Nanobody replacements against an integration host factor-like protein

The target was the integration host factor-like helix-two turn-helix domain-containing protein from an Acidimicrobiales bacterium. Every structure and every verdict on binding below was computed, and none was measured.

Target sequence: MQTSGEREAAYAHIAAVRSSWAGYKQRVIDGDLSYDEIFVIADEDPVLATMKLLPLIESIPEVGKVRSRRALEGCGIGEAVTVADVKGHDRAALRSALELGSE

Starting nanobody, numbered sequentially along its chain: DVQLQESGGGSVQAGGSLTLSCTASGLNVNDTALGWYRQAPGKERELIATILGERLIFYKDSVQGRFIITRDNTGDNTKSTVTLQMNRLKPEDTAVYYCNTVDIDTFDFTWGQGTRVTVSS

Modelled complex:
């Protein structure tokens, strides 16, 4: 039995988590998952809660990388935070800083 | 690069409890899964528990409900302490326990030196 068996088990677990993260990111890209919905889902899905926030918000249509980073900086929020790290008042401040329109 | 410092372990009677601790440094806590493996004499090393962030946890079925993994990260995100609380220990839990880290992007593994746990009947 190869030592790769140990790596395969850990790899499969982490790969499944990363696949779910890619799925969430794609839903944001497609407009099927809104800024507000990210936080609602993350309250009940630890997989989304553990995902880094920046890849999600920069994928929001019409936001992009520059606006995302500027908004985080303006709110005093680090670029390496997870969805779970951002609490209610910061969620509202960031929403405003991202200049999200009415839905 | 990543440095691991393990502690805990020792001998207990069946039904007892032990706490293992591992401090990982030289990492980015949000990029790293931490975990515990064990190797019993004559057996392959097996994954016991892993934690990504503070809440995304996996347990091997044979320890589910008896072992509790927790993780505490420093404020600057460069160090993590992972703890394995082992309750209702059985002789079958006798093994060398290894802390490990896995980078979630590169799958680079780092292993601790191992901590011996002996559970006597």
């Amino acid at each position: 039995m190869q030592t790769s068996g140990e790596r395969e088990a850990a790899y499969a677990h982490i790969a499944a988590v990363r696949s779910s993260w890619a799925g969430y990111k794609q839903r944001v890209i497609d407009g099927d998952l809104s800024y507000d919905e990210i936080f609602v889902i993350a309250d009940e899905d630890p997989v989304l809660a553990t995902m880094k926030l920046l890849p999600l918000i920069e994928s929001i249509p019409e936001v992009g990388k520059v606006r995302s980073r500027r908004a985080l900086e303006g709110c005093g929020i680090g670029e390496a935070v997870t969805v779970a790290d951002v609490k209610g008042h910061d969620r509202a401040a960031l929403r405003s800083a991202l200049e999200l329109g009415s839905e | 690069d990543v440095q691991l410092q393990e502690s805990g372990g020792g001998s207990v009677q069946a039904g007892g409890s032990l706490t293992l601790s591992c401090t990982a440094s030289g990492l980015n806590v949000n990029d790293t899964a931490l975990g515990w493996y064990r190797q019993a004499p004559g057996k392959e090393r097996e994954l016991i528990a892993t934690i990504l962030g503070e809440r995304l946890i996996f347990y091997k079925d044979s320890v589910q409900g008896r072992f509790i993994i927790t993780r505490d990260n420093t404020g600057d995100n460069t160090k993590s302490t992972v703890t394995l609380q082992m309750n209702r220990l059985k002789p079958e839990d006798t093994a060398v326990y290894y802390c490990n880290t896995v980078d979630i992007d590169t799958f680079d593994f780092t292993w601790g030196q191992g901590t011996r746990v002996t559970v006597s009947s």

The first design combined L56V, in the second CDR loop, with I104V, in the third. The variant presumably showed far stronger predicted binding than the starting nanobody, and it became the parent sequence. The starting nanobody had no reliable predicted pose, so there were no old contacts to compare. In the new model, the binder's Val56 lay against the target's Pro46 and Val47. Val104 sat against the target's Ile14 and Trp21, and its backbone hydrogen-bonded to Arg18. A compact, apolar side chain plausibly suits both places, though the two replacements were not separated.

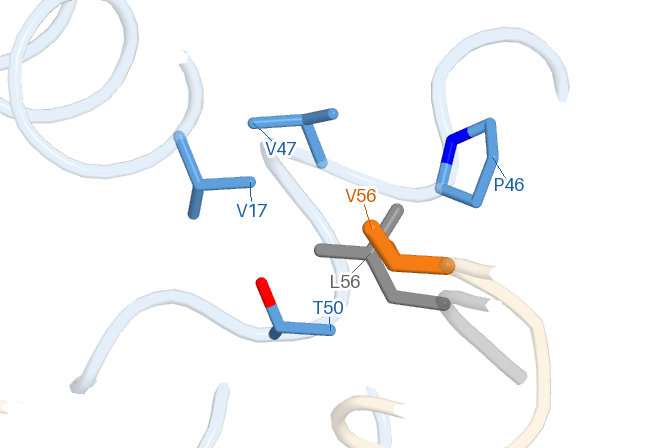
Close-up of L56V, with the old side chain in gray, the new one in orange and the target's Val17, Pro46, Val47 and Thr50 in blue. Dashes in these pictures mark polar contacts in a single prediction; the text follows the consensus of the predictions, so the two can differ.

The next design carried A33N, in the first CDR loop, and L52K, in the second. What the pair did to predicted binding was weaken it severely, and the parent sequence stayed. Ala33 had made no lasting contact with the target, while Leu52 had rested on the target's Trp21 and Thr50. The variant gave no dependable pose, so its own contacts are unknown. Lysine probably suited this spot poorly, since it put a charge where an apolar side chain had met an aromatic ring.

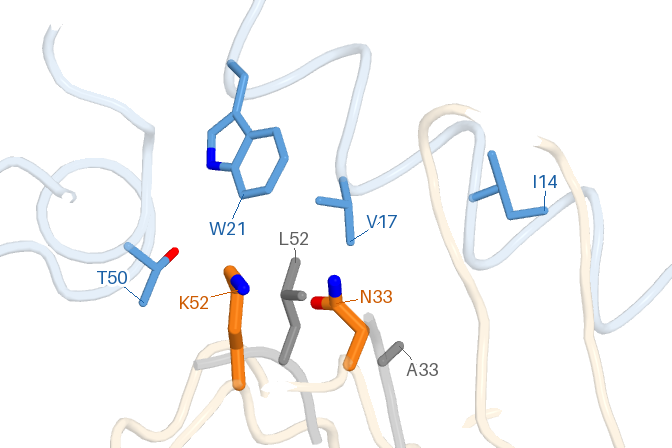
Close-up of L52K and A33N, with the target's Ile14, Val17, Trp21 and Thr50.

Four replacements followed together: N28T and N30E in the first CDR loop, V56M and F58L in the second. Per the model, the set probably lowered affinity for the target by a wide margin, and it was dropped. In the parent sequence, Asn28 only grazed the target's Ala80. Asn30 did more: its side chain hydrogen-bonded to the backbone of Ala80 and to Asp85, and it lay against Thr82. Val56 covered the target's Pro46 and Val47, and Phe58 covered His13. No trustworthy pose emerged for the variant. One likely problem was N30E, which would bring a negative charge near the target's Asp85, but the other three cannot be cleared.

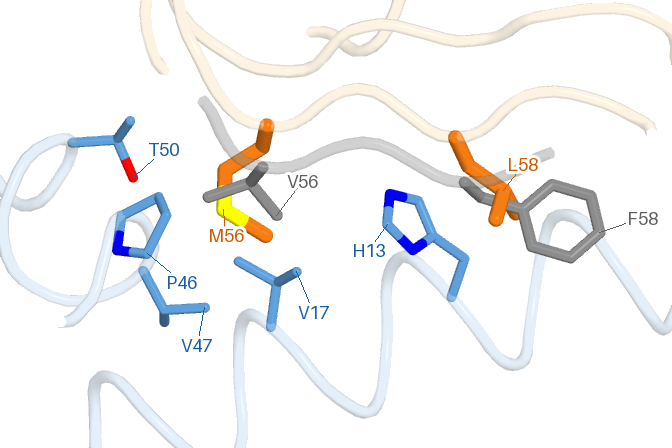
Close-up of V56M and F58L, with the target's His13, Val17, Pro46, Val47 and Thr50.

Another set of four spanned all three CDR loops: D31W in the first, R55M and F58T in the second, and D105E in the third. The variant presumably showed far weaker predicted binding than the parent sequence, which was kept. Asp31 had formed a salt bridge with the target's Lys52, and Asp105 one with Arg18. Arg55 had touched Pro46, and Phe58 had touched His13. The model could not place the variant with confidence. D31W removed a negative charge that had faced a lysine, which may have contributed. D105E kept its charge on a longer side chain, and its own effect stayed hidden.

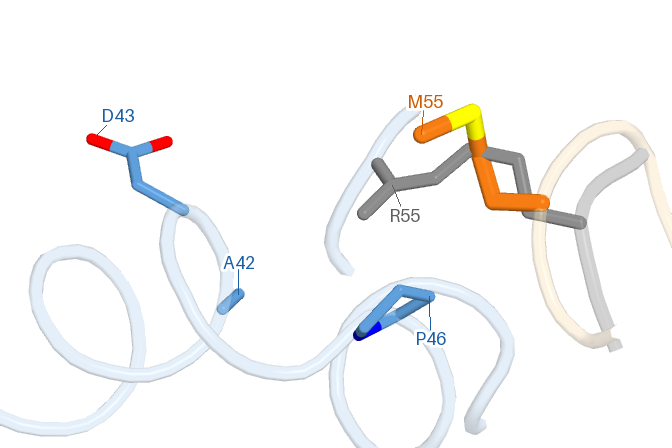
Close-up of R55M, with the target's Ala42, Asp43 and Pro46.

D31S, in the first CDR loop, was then paired with F109Y, in the third. What they did to predicted binding was weaken it greatly, so neither was kept. Asp31 had held its salt bridge with the target's Lys52, and Phe109 had lain against Gln2, Ala10 and Tyr11. Once more the variant had no pose worth reading. Serine cannot replace the lost charge, whereas tyrosine differs from phenylalanine only by a hydroxyl. The first change therefore looks the likelier cause, though the pair was never split.

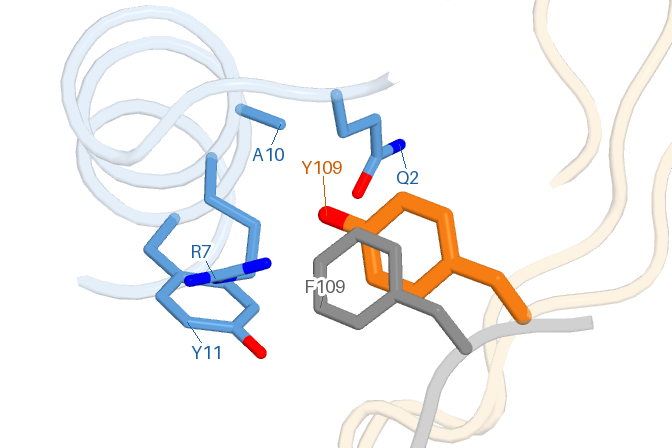
Close-up of F109Y, with the target's Gln2, Arg7, Ala10 and Tyr11.

The following design held N30R in the first CDR loop, G53Q and V56Y in the second, and V102Q in the third. Per the model, this set probably lowered affinity for the target, and the parent sequence stood. Arg30 gained a salt bridge with the target's Asp85 but gave up Asn30's contacts with Ala80 and Thr82. Gln53 hydrogen-bonded to the backbone of Thr50 and lay against that residue, which Gly53 had only brushed. Tyr56 reached His13 and Val17 and kept Val47, but lost Pro46. Gln102 touched Ala10 as well as Ile14, where Val102 had met Ile14 alone. Several contacts were gained, so the list does not explain the decline. A polar amide against Ala10 and Ile14 may have been one cost.

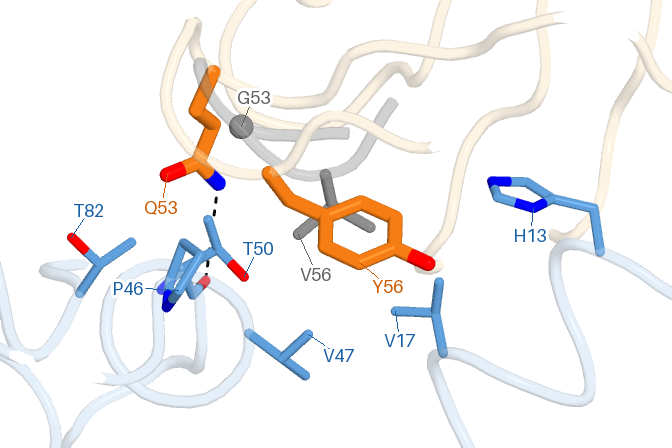
Close-up of V56Y and G53Q, with the target's His13, Val17, Pro46, Val47, Thr50 and Thr82.

F58L, in the second CDR loop, was next joined to F109L, in the third. The variant presumably showed predicted binding on par with the parent sequence, which was retained. Leu58 still covered the target's His13. Leu109 kept Tyr11 and picked up Arg7, while losing Phe109's contacts with Gln2 and Ala10. Both positions seem to accept an apolar side chain without an aromatic ring.

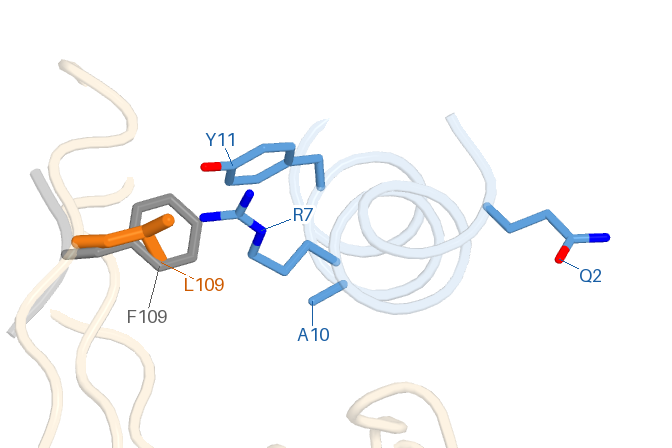
Close-up of F109L, with the target's Gln2, Arg7, Ala10 and Tyr11.

V104I and D108K, both in the third CDR loop, came next. What they did to predicted binding was weaken it, and the parent sequence was unchanged. Ile104 still met the target's Trp21 but lost both the contact with Ile14 and the backbone hydrogen bond to Arg18 that Val104 had made. Residue 108 had no lasting contact before or after. The bulkier isoleucine probably fitted less well, although the effect of the new lysine's charge was not tested alone.

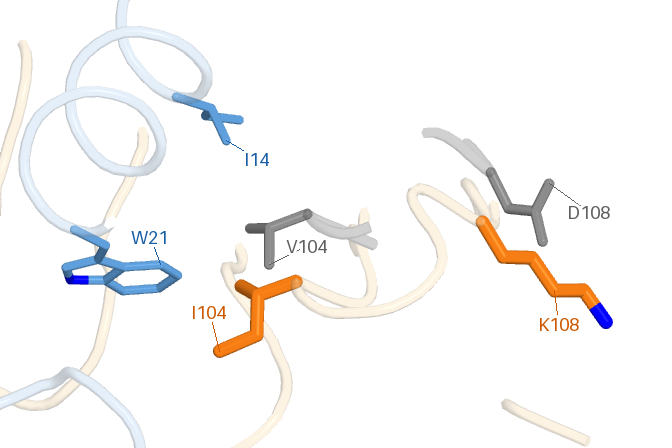
Close-up of V104I and D108K, with the target's Ile14 and Trp21.

E54D, in the second CDR loop, was tried with V102L, in the third. Per the model, the pair probably boosted affinity for the target, and both replacements passed into a new parent sequence. Leu102 touched the target's Ala10 as well as Ile14, whereas Val102 had reached only Ile14. Residue 54 made no steady contact in either form. The larger apolar side chain at 102 is the more visible reason for the gain, but E54D was not tested separately.

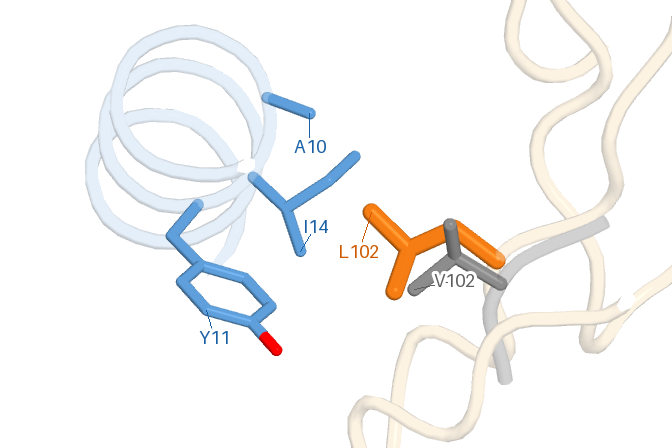
Close-up of V102L, with the target's Ala10, Tyr11 and Ile14.

From there, T50L in the second CDR loop was combined with L102M in the third. The variant presumably showed stronger predicted binding than its predecessor and became the parent sequence. Thr50 had met only the target's His13, while Leu50 also covered Ala10 and Ile14. Met102 kept Ala10 and Ile14 and added Tyr11. Elsewhere, Tyr37 lost its contacts with the target's Glu6. Greater apolar coverage probably outweighed that loss, with the credit shared between the two replacements.

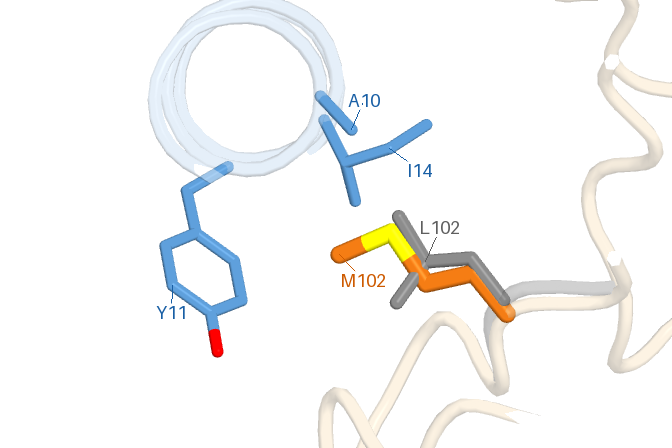
Close-up of L102M, with the target's Ala10, Tyr11 and Ile14.

Two aromatic replacements in the second CDR loop followed, V56Y and F58W. What they did to predicted binding was weaken it, and they were set aside. Tyr56 kept Val56's contacts with the target's Pro46 and Val47 and added Val17. Trp58 stayed on His13 but lost the contact with Val17 that Phe58 had made, and Phe109 came away from Tyr11. Two larger rings side by side may have been too bulky here, though the contacts alone do not settle it.

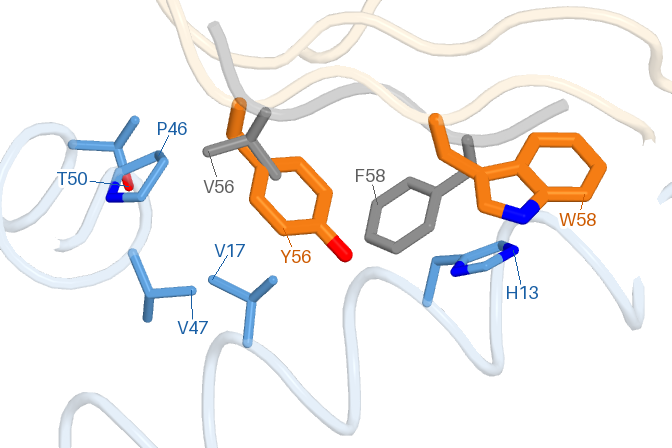
Close-up of V56Y and F58W, with the target's His13, Val17, Pro46, Val47 and Thr50.

F58Y, in the second CDR loop, was then tested with D108T, in the third. Per the model, the pair probably did not alter affinity for the target, and it was not carried forward. Tyr58 held on to the target's His13 but lost Val17. Thr108, like Asp108, made no lasting contact. Tyrosine keeps the aromatic ring, which may be why the change was tolerated.

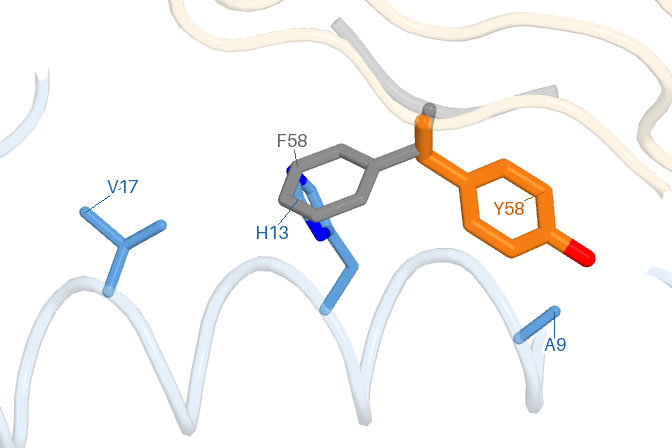
Close-up of F58Y, with the target's Ala9, His13 and Val17.

F58Q, in the second CDR loop, was paired with F107V, in the third. The variant presumably showed far weaker predicted binding than the parent sequence, which remained. Gln58 scarcely met the target's His13, and Val107 kept Tyr11 and Arg18 but lost Ile14. The whole predicted pose also shifted, and Asn30 lost its contacts with Ala80, Thr82 and Asp85. Giving up two aromatic side chains at once probably cost too much apolar contact, but the share of each is unknown.

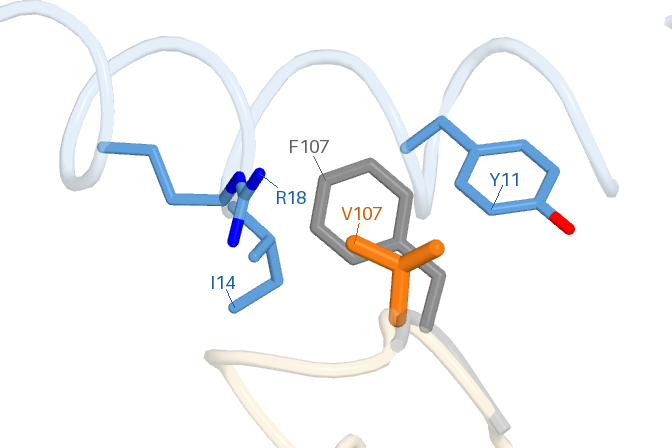
Close-up of F107V, with the target's Tyr11, Ile14 and Arg18.

N28Y, in the first CDR loop, and L50F, in the second, made up the next design. What they did to predicted binding was weaken it severely, so the parent sequence was kept. Tyr28 lost even the slight touch that Asn28 had on the target's Ala80. Phe50 stayed on His13 and Ile14 but lost Ala10, while neighboring Leu52 lost Thr50 and Phe58 lost Val17. The bulkier ring at 50 may have disturbed its surroundings, yet the drop was larger than these changes readily explain.

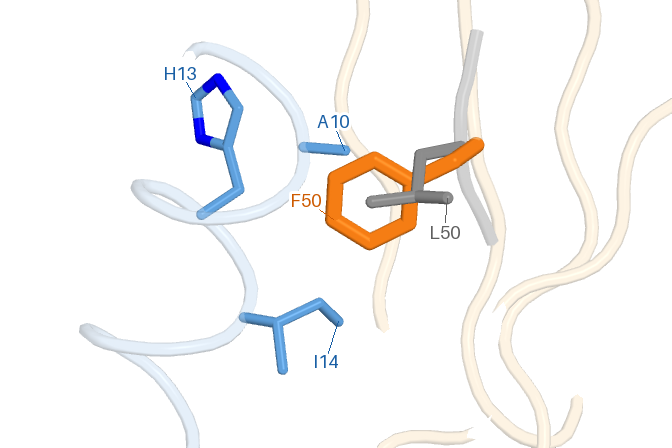
Close-up of L50F, with the target's Ala10, His13 and Ile14.

Four replacements were then made together: R55K and F58Y in the second CDR loop, M102L and F109M in the third. Per the model, the set probably boosted affinity for the target, and all four entered the new parent sequence. Lys55 rested steadily on the target's Pro46, where Arg55 had only glanced off Pro46, Ala49 and Ala84. Tyr58 kept His13 but not Val17. Leu102 held the same three residues as Met102 (Ala10, Tyr11 and Ile14), and Met109 the same two as Phe109 (Arg7 and Tyr11). So little changed in the contacts that they do not show where the gain came from.

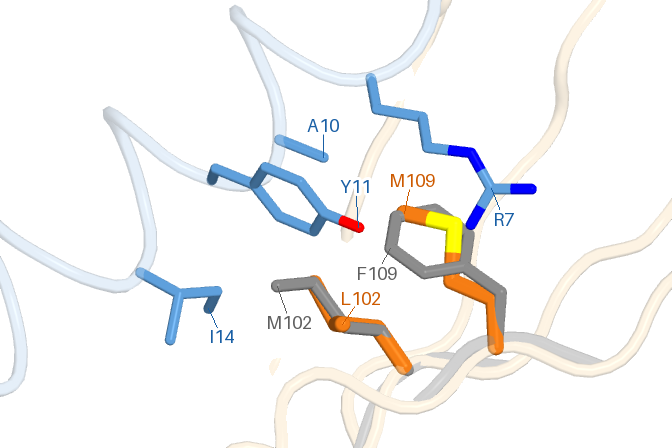
Close-up of M102L and F109M, with the target's Arg7, Ala10, Tyr11 and Ile14.

D31N, in the first CDR loop, was combined with D105G, in the third. The variant presumably showed far weaker predicted binding than the parent sequence, which was left as it was. Asp31 had paired with the target's Lys52 and Asp105 with Arg18, both through salt bridges. The variant had no reliable pose. Asparagine is neutral and glycine has no side chain, so the likely reason is the loss of two charge pairs, though either loss might have been enough.

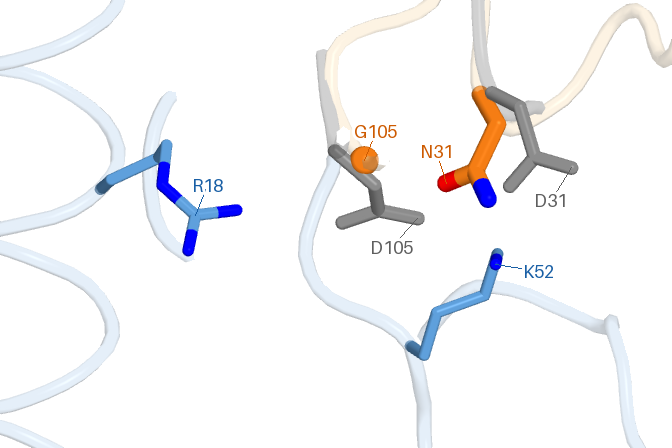
Close-up of D31N and D105G, with the variant laid onto the earlier design's pose and the target's Arg18 and Lys52 shown.

The best design overall was therefore the one that took in R55K, F58Y, M102L and F109M on top of the earlier gains. It was predicted to bind far better than the starting nanobody, with a confident modelled interface.

Final sequence: DVQLQESGGGSVQAGGSLTLSCTASGLNVNDTALGWYRQAPGKERELIALILGDKVIYYKDSVQGRFIITRDNTGDNTKSTVTLQMNRLKPEDTAVYYCNTLDVDTFDMTWGQGTRVTVSS

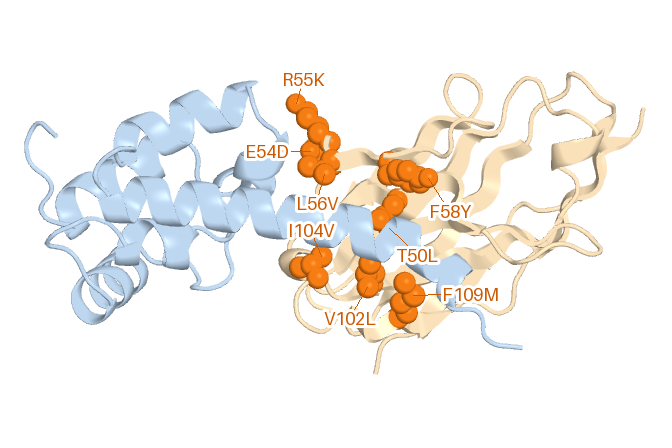
The whole final complex, with the target in pale blue, the binder in pale orange and the side chains that differ from the start as orange spheres.

The predictions favor a binder that covers the target's apolar helix surface and pairs with the charges around it. At the center, residues 50 and 102 want medium-sized apolar side chains against Ala10 and Ile14. Leucine served at both, methionine also did well at 102, and the designs with phenylalanine at 50 or glutamine at 102 fared worse. Valine looks best at 104, beside Ile14 and Trp21, and at 56, beside Pro46 and Val47; larger side chains there appeared only in weaker designs. Leu52, on Trp21 and Thr50, is better not exchanged for lysine.

Position 58, over His13, accepted phenylalanine, leucine or tyrosine, while tryptophan, threonine and glutamine came only in weaker sets. Position 109, near Arg7 and Tyr11, took phenylalanine, leucine or methionine. Phe107 seems worth keeping for Tyr11, Ile14 and Arg18.

Around this core, Asp31 should face Lys52 and Asp105 should face Arg18, since every design that changed either one was predicted to be far weaker. Asn30 suits Ala80, Thr82 and Asp85, and a negative charge there looks risky. Most of these replacements were tested in company, so the advice on any single position remains provisional.